# Substitutions in a nanobody against a bacterial CBS domain-containing protein

The target, a bacterial CBS domain-containing protein: MPKVRDLMTRRVECIGADETLEVAARRLRDLDVGALPVLAPDGDLAGMLTDRDIVIRGIAEGSDARSERVGAIAARPPVTIDPEATIENAIALMEGRRVRRLPVIQEGRLVGILAQADVARYYATYRVGELIAFISQ

The starting nanobody, numbered sequentially along its chain: DVQLQESGGGLVQAGGSLRLSCAASGSITDFIIIGWWRQAPGKEREFVARIINGTQTGLADSVKGRFTISIDSAENTLALQMNRLKPEDTAVYYCFAQNDDRYWGQGTQVTVSS

Predicted starting complex, target first:
Amino acid sequence: MPKVRDLMTRRVECIGADETLEVAARRLRDLDVGALPVLAPDGDLAGMLTDRDIVIRGIAEGSDARSERVGAIAARPPVTIDPEATIENAIALMEGRRVRRLPVIQEGRLVGILAQADVARYYATYRVGELIAFISQ
Amino acid sequence: DVQLQESGGGLVQAGGSLRLSCAASGSITDFIIIGWWRQAPGKEREFVARIINGTQTGLADSVKGRFTISIDSAENTLALQMNRLKPEDTAVYYCFAQNDDRYWGQGTQVTVSS
């Protein structure tokens, strides 16, 4: 039975809290993801930023994307998970908190990120019946 | 186990320039964060500059426009170019790196005389 650490991406792509919304939007587009972990200068996980946050909390509020900062609009606190948690726990957390990406934290340190797509890809490769049940929810 | 070693510190007149370098024992582009912190006597360590995921540069407000941070991939080093130095820039400068652990260098002294 796989754990979060078995499916997570270890080279986590992040965005700095002091970056502009424009830079963040470009990274979301270029990485083809809907959310990025937000880092404080010291490397601590400070929040999550979604493309929806940029639209709703940035653009809709009249912010200039070239000057408004990620840290001003990022969601806090982030929803996180432990690398030793089961994939079943990760699925339940994603569903319950309505998030598709979970930063993986071990002893306060960002050690990875688990996306819904990572879980789906595992089941598509090894457990087709379970994948059908997962994506039909 | 990652080791970080700073060099390039020294004494310089106000308005002058210095270039700090940090050599890493592992691949410098593998860190989520790599950067520079500094500590003046009797003060807390403070952020100066960092690079996230090898590309996202950020600088403290107090050094914007004067300092530049960069990676030299061929040399596997992190650099901090410090221009228009002020006496308040006097501090021990530490190289910092983070992946799933955090690493600090031993520090290099920068002293800016007025």

All structures and outcomes here are computed, with each effect judged by comparing predicted interfaces rather than by measurement.

## Leucine in place of Ile52

What does moving a side-chain branch do at this CDR2 position?

Predicted binding stays about level, so the starting nanobody remains the working design. Leucine keeps isoleucine's contact with target Cys14 and trades Leu39 for Ile15. Nearby gains and losses may cancel: binder Ile32 reaches target Leu39, for example, while binder Gln56 loses its hydrogen bond to the target's Gly16 backbone.

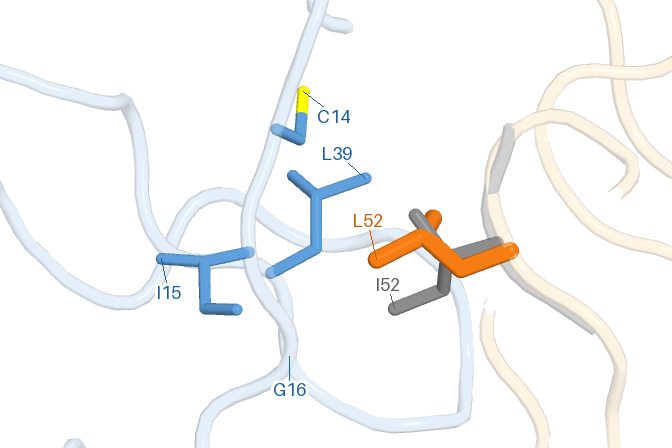
Leucine in place of Ile52 near target Cys14, Ile15 and Leu39, with the old side chain gray, the new one orange and target residues blue. Throughout, dashed lines are the polar contacts of just the one model drawn; the discussion ignores those that don't recur across predictions.

## Lysine in place of Arg102

Does it matter which positive side chain CDR3 carries here?

The lysine variant is expected to be a much stronger binder and becomes the working design. Lysine retains arginine's salt bridge with target Asp44 and adds a hydrogen bond to the backbone of Asp42. Its compact amino group may fit this acidic loop better than arginine's broad guanidinium group.

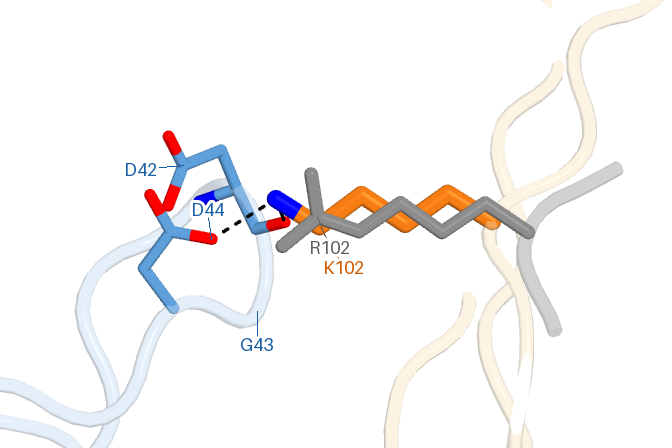
Lysine in place of Arg102, beside target Asp42, Gly43 and Asp44.

## Leucine in place of Gln98, glycine in place of Asp100

How does the design fare with these polar groups removed from CDR3?

A stronger binder is expected, and both substitutions are carried forward. Leu98 gives up glutamine's hydrogen bond to the target's Gly43 backbone but still rests against that residue. Position 100 only grazes the target before and after.

Binder Lys102 gains a salt bridge with target Asp42 and contact with Gly43, while binder Ile33 shifts from target Pro41 and Gly43 to Leu39. The loops may be settling into a better fit, though neither substitution can be credited alone.

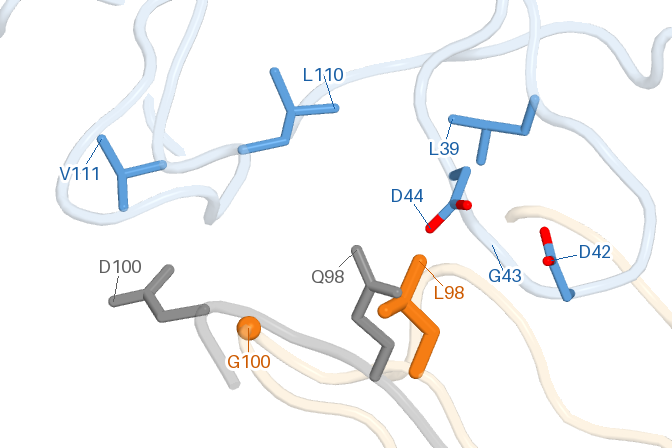
Leucine in place of Gln98 and glycine in place of Asp100, near target Asp42, Gly43, Leu110 and Val111.

## Valine in place of Ile33

What follows from trimming a carbon off this CDR1 side chain?

The result is expected to be a weaker binder, so isoleucine stays. Where isoleucine lies against Leu39 on a target strand, valine only brushes Leu39 and Gly43, and binder Lys102 also loses contact with Gly43. Valine seems too short for this spot, even though binder Thr29 gains a backbone hydrogen bond to target Arg11.

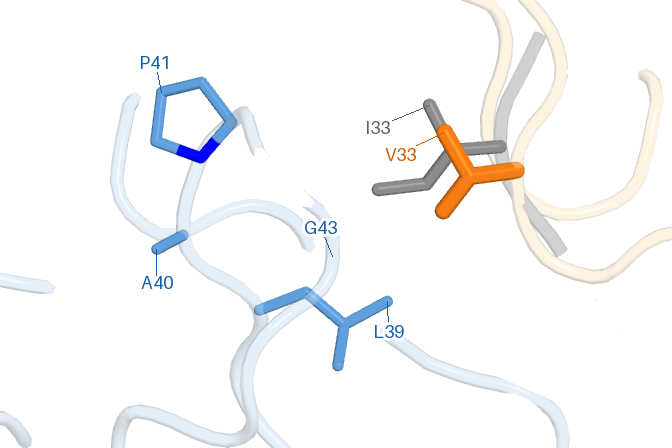
Valine in place of Ile33, near target Leu39, Pro41 and Gly43.

## Alanine in place of Gly54, leucine in place of Gln56, proline in place of Thr57

How do these substitutions in CDR2 act together?

They give what is expected to be a stronger binder, and all enter the working design. Gln56 hydrogen-bonds to the target backbone at Cys14 and Gly16 and touches Ile15 and Glu19. Leucine instead lies against Glu19 and the helix residue Arg27, whose side chains offer nonpolar stems.

Position 54 makes no lasting contact either way, and position 57 only skims target Glu19. Alanine and proline may stiffen the loop, but this step cannot separate that effect from leucine's.

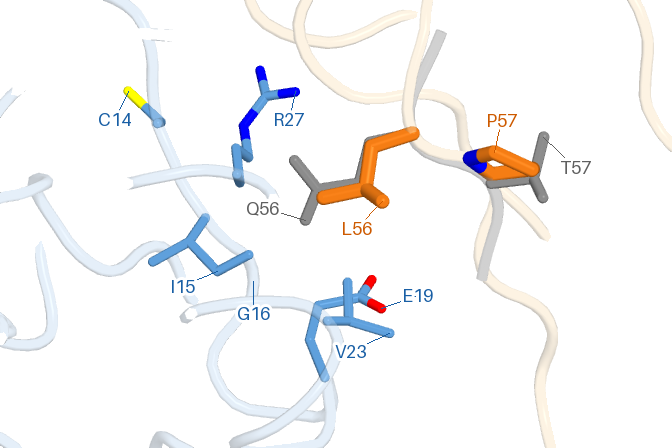
Leucine in place of Gln56 and proline in place of Thr57, near target Cys14, Gly16, Glu19 and Arg27.

## Leucine in place of Thr29

What does a larger, nonpolar residue do early in CDR1?

The variant is expected to bind about as well as the working design, which keeps threonine. Both residues make only glancing contact with target Arg11, so the extra hydrocarbon probably finds little to cover.

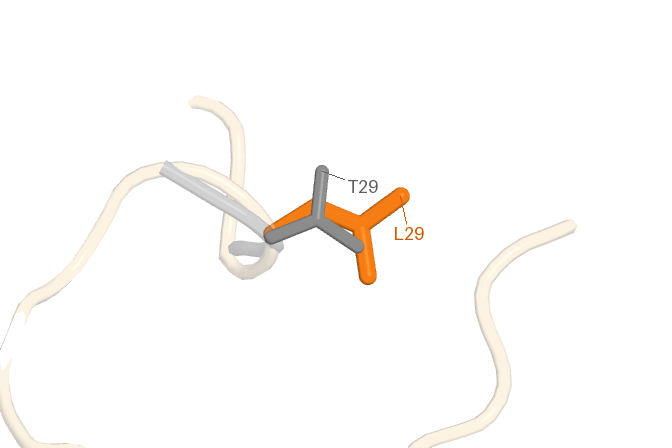
Leucine in place of Thr29, with no target residue close enough to be drawn.

## Glycine in place of Asn53, serine in place of Leu98

What happens when a side chain shrinks in both CDR2 and CDR3?

Expect a much weaker binder; neither substitution is kept. Asn53 hydrogen-bonds to target Arg27 and to the backbone of Val12 and Cys14, and it touches Glu13. Glycine holds none of these, while Ser98 loses leucine's close fit against target Gly43.

Salt bridges from binder Asp30 to target Arg11 and from binder Asp101 to target Arg109 also disappear. The whole interface seems to loosen, and either substitution could contribute.

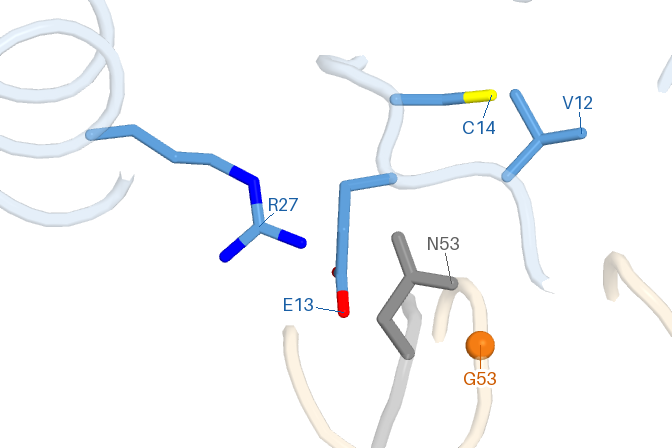
Glycine in place of Asn53, near target Val12, Glu13, Cys14 and Arg27.

## Glutamine in place of Thr29, methionine in place of Ile33

How does CDR1 respond to longer side chains at these positions?

This pair is expected to make a stronger binder and joins the working design. Met33 keeps isoleucine's contact with target Leu39 and also reaches Gly43. Position 29 goes from grazing target Arg11 to hydrogen-bonding it through the binder backbone. Binder Ile32 gains target Leu110, although binder Lys102 loses its salt bridge with Asp42.

A benefit from methionine's reach would fit the earlier valine result, but glutamine may share the credit.

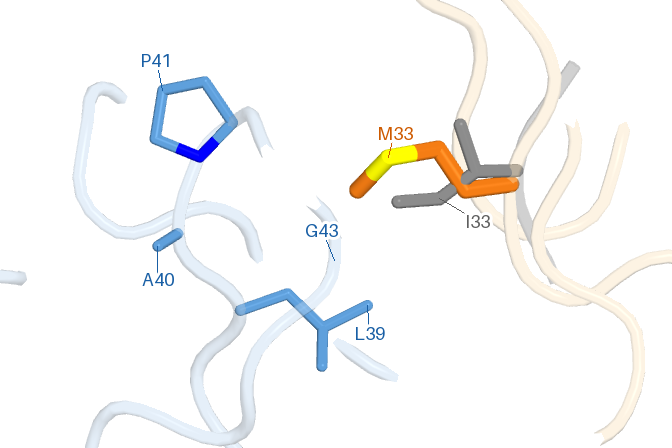
Methionine in place of Ile33, near target Leu39, Pro41 and Gly43.

## Phenylalanine in place of Leu56, leucine in place of Phe96

What if CDR2 gains an aromatic ring while CDR3 gives one up?

The exchange is expected to yield a weaker binder and is set aside. Phe56 keeps leucine's contact with target Arg27 but loses Glu19, and Leu96 touches target Asp42 as phenylalanine does. Binder Met33 loses target Leu39, while binder Lys102 regains its salt bridge with Asp42. The lost packing may outweigh that gain, though the cause cannot be assigned to one position.

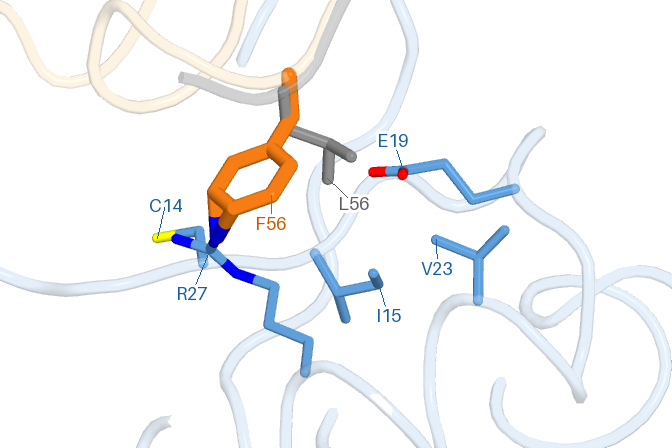
Phenylalanine in place of Leu56, near target Glu19, Val23 and Arg27.

## Phenylalanine in place of Ile32

What does an aromatic ring do at this CDR1 position?

The nanobody is expected to become a much weaker binder, so Ile32 remains. Phenylalanine keeps the contact with target Leu110 and adds Val12, while neighbouring Met33 on the binder loses target Gly43. These contacts hardly explain so large a drop; the bulky ring may displace the loop.

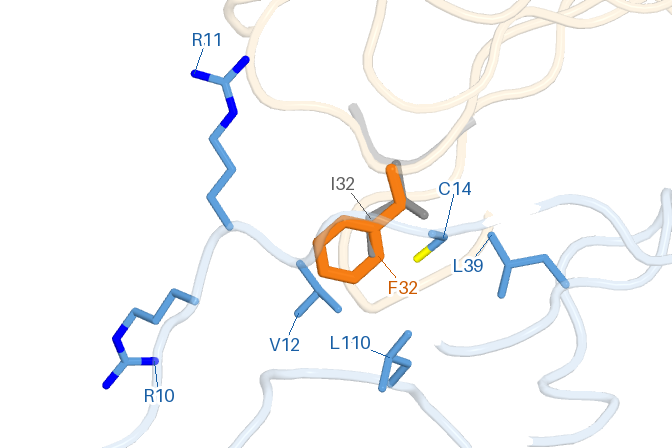
Phenylalanine in place of Ile32, near target Val12, Leu39 and Leu110.

## Valine in place of Ile32, histidine in place of Ile52, glutamine in place of Asn53

How does reshaping CDR1 and CDR2 at once turn out?

A much weaker binder is expected, and the working design stands. The variant cannot be placed reliably on the target, so its contacts are unknown. In the working design, Ile32 meets target Leu110, Ile52 covers Cys14 and Ile15, and Asn53 bonds to the target backbone. A shorter side chain, a polar ring or a longer amide could each upset that fit.

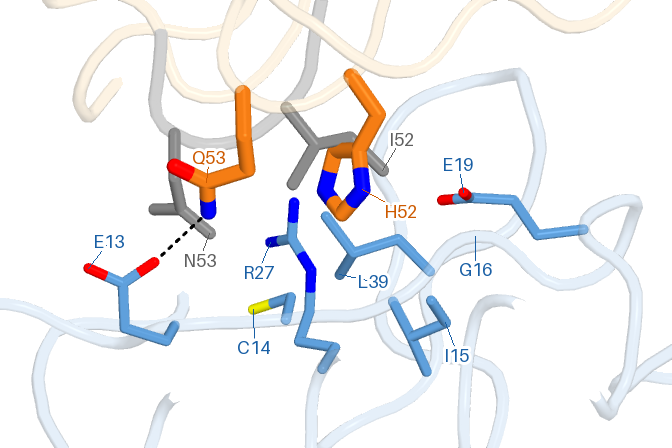
Histidine in place of Ile52 and glutamine in place of Asn53, near target Glu13, Cys14, Ile15 and Arg27.

## Isoleucine in place of Gly100, phenylalanine in place of Asp101

What comes of making this stretch of CDR3 hydrophobic?

The variant is expected to be a far weaker binder and is dropped. Ile100 reaches target Val111, which glycine does not. Phe101 still touches target Arg109 but cannot form aspartate's salt bridge. Binder Ile32 also loses target Leu110, and binder Lys102 loses Gly43. The missing charge pair, a less flexible loop, or both may be responsible.

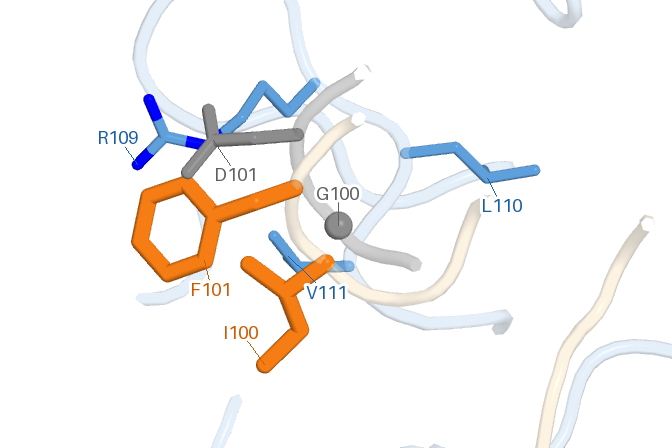
Isoleucine in place of Gly100 and phenylalanine in place of Asp101, near target Arg109, Leu110 and Val111.

## Alanine in place of Asp30, tyrosine in place of Leu98, arginine in place of Lys102

How does a smaller CDR1 residue combine with larger ones in CDR3?

Together they are expected to make a much weaker binder, and none is adopted. No dependable bound arrangement emerges. Alanine cannot keep Asp30's salt bridge with target Arg11, and tyrosine may crowd target Gly43, where leucine rests. Arginine reverses the earlier favorable lysine substitution, making it a plausible contributor.

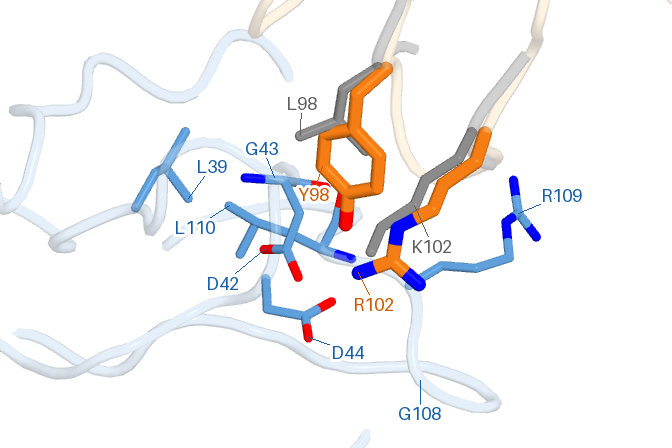
Tyrosine in place of Leu98 and arginine in place of Lys102, laid onto the earlier design's pose near target Asp42, Gly43 and Asp44.

## Aspartate in place of Asn53

What changes when this CDR2 amide becomes an acid of similar size?

The aspartate version is expected to be a weaker binder, so asparagine is retained. Aspartate forms a salt bridge with target Arg27 and keeps the contacts with Glu13 and the Cys14 backbone, but loses the hydrogen bond to Val12. Unlike asparagine, its charged side chain cannot donate a hydrogen bond, and it sits beside the target's negative Glu13. Those costs probably exceed the salt bridge's value.

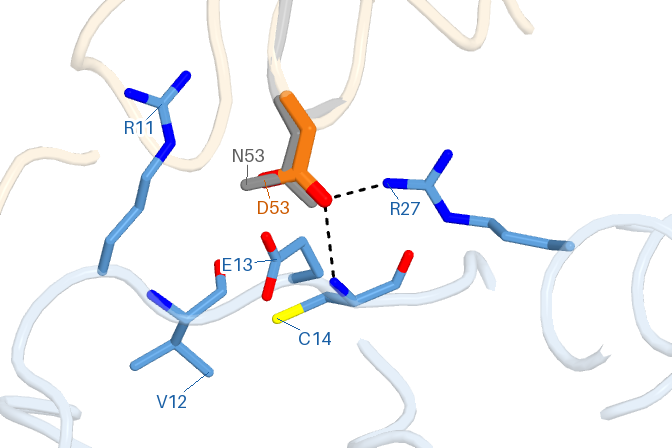
Aspartate in place of Asn53, near target Val12, Glu13, Cys14 and Arg27.

## Tyrosine in place of Asp30, leucine in place of Gly58

What do bulkier, uncharged residues do at these CDR1 and CDR2 positions?

Expected binding is essentially unchanged, as is the working design. Tyr30 leans against target Arg11 instead of forming a salt bridge. Where glycine only skims target Glu19, Leu58 meets Asp18, and binder Arg50 loses its salt bridge with that aspartate. New packing may roughly repay the lost charge pairing.

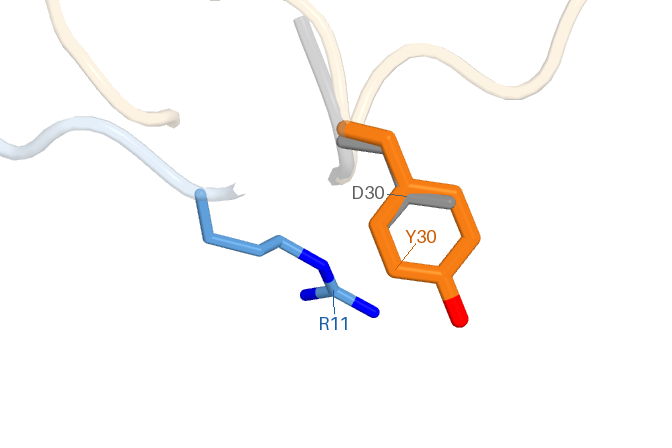
Tyrosine in place of Asp30, beside target Arg11.

## Leucine in place of Ile52, glutamate in place of Lys102

What happens when a conservative CDR2 substitution accompanies a charge reversal in CDR3?

This combination is expected to be a much weaker binder and is not carried forward. Leu52 touches target Cys14 and Ile15 just as isoleucine does. Glu102 loses lysine's contacts with target Asp42, Gly43 and Asp44 and lies against Arg109 instead, while binder Ile32, Leu56 and Asp101 also lose some packing. Since leucine alone made little difference in the first step, repulsion between glutamate and the acidic loop is the likelier cause.

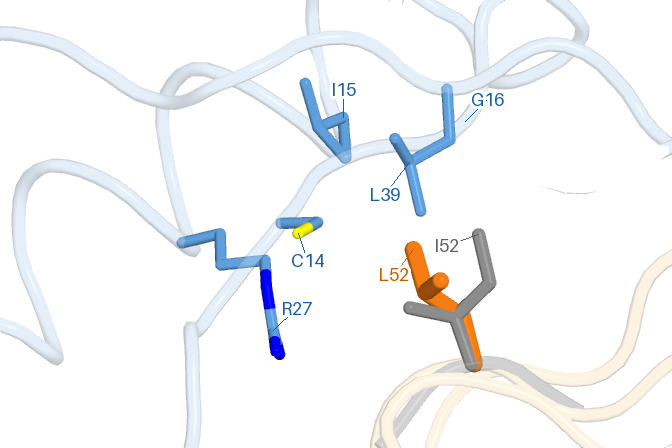
Leucine in place of Ile52, near target Cys14 and Ile15.

## Lysine in place of Arg50, asparagine in place of Ile52

How does CDR2 fare with a different positive residue and a polar neighbour?

The prediction is a much weaker binder with no trustworthy position on the target, so the working design is kept. Arg50 forms salt bridges with target Asp18 and Glu19, which lysine may span less easily. Asparagine also removes the hydrophobic cover that Ile52 gives target Cys14 and Ile15. Either could explain the loss.

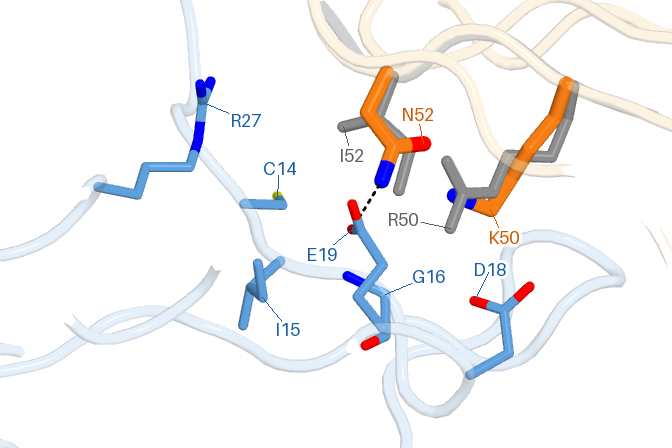
Lysine in place of Arg50 and asparagine in place of Ile52, near target Cys14, Ile15, Asp18 and Glu19.

## What this target wants from a binder

The best design carries Gln29, Met33, Ala54, Leu56, Pro57, Leu98, Gly100 and Lys102. Its interface is predicted with confidence, and it is expected to be a much stronger binder than the starting nanobody.

Its sequence: DVQLQESGGGLVQAGGSLRLSCAASGSIQDFIMIGWWRQAPGKEREFVARIINATLPGLADSVKGRFTISIDSAENTLALQMNRLKPEDTAVYYCFALNGDKYWGQGTQVTVSS

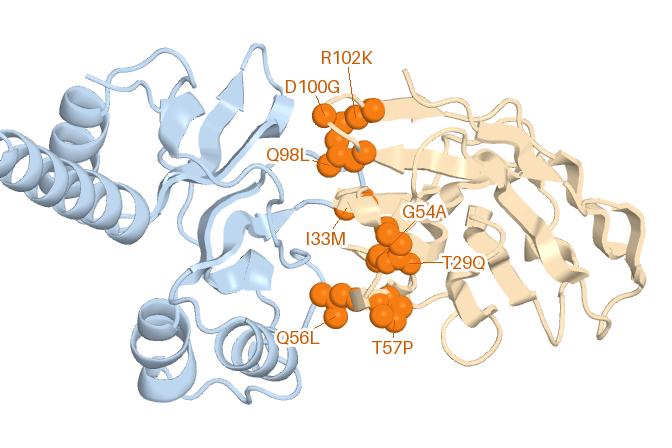
The final complex, with the target pale blue, the binder pale orange and side chains that differ from the start as orange spheres.

At the target's loop from Pro41 to Asp44, the predictions favor lysine at binder position 102, clearly ahead of arginine. Hydrophobic binder residues surround it: Met33, Leu98 and Phe96, along with the untested framework residues Trp37 and Phe47.

Along target Val12 to Ile15, they favor the neutral amide of Asn53 and an aliphatic residue at position 52. Binder Leu56 lies against target Glu19 and Arg27, and binder Ile32 against Leu110. The favored design also pairs binder Arg50 with target Asp18 and Glu19, and binder Asp101 with target Arg109, though neither was varied alone. Binder Asp30's pairing with target Arg11 appears more replaceable.

The predictions argue against valine at binder position 33, phenylalanine at 32, aspartate at 53 and probably a negative charge at 102. They favor side chains that fit each site in size and polarity, since an added contact or salt bridge can still leave the design worse off.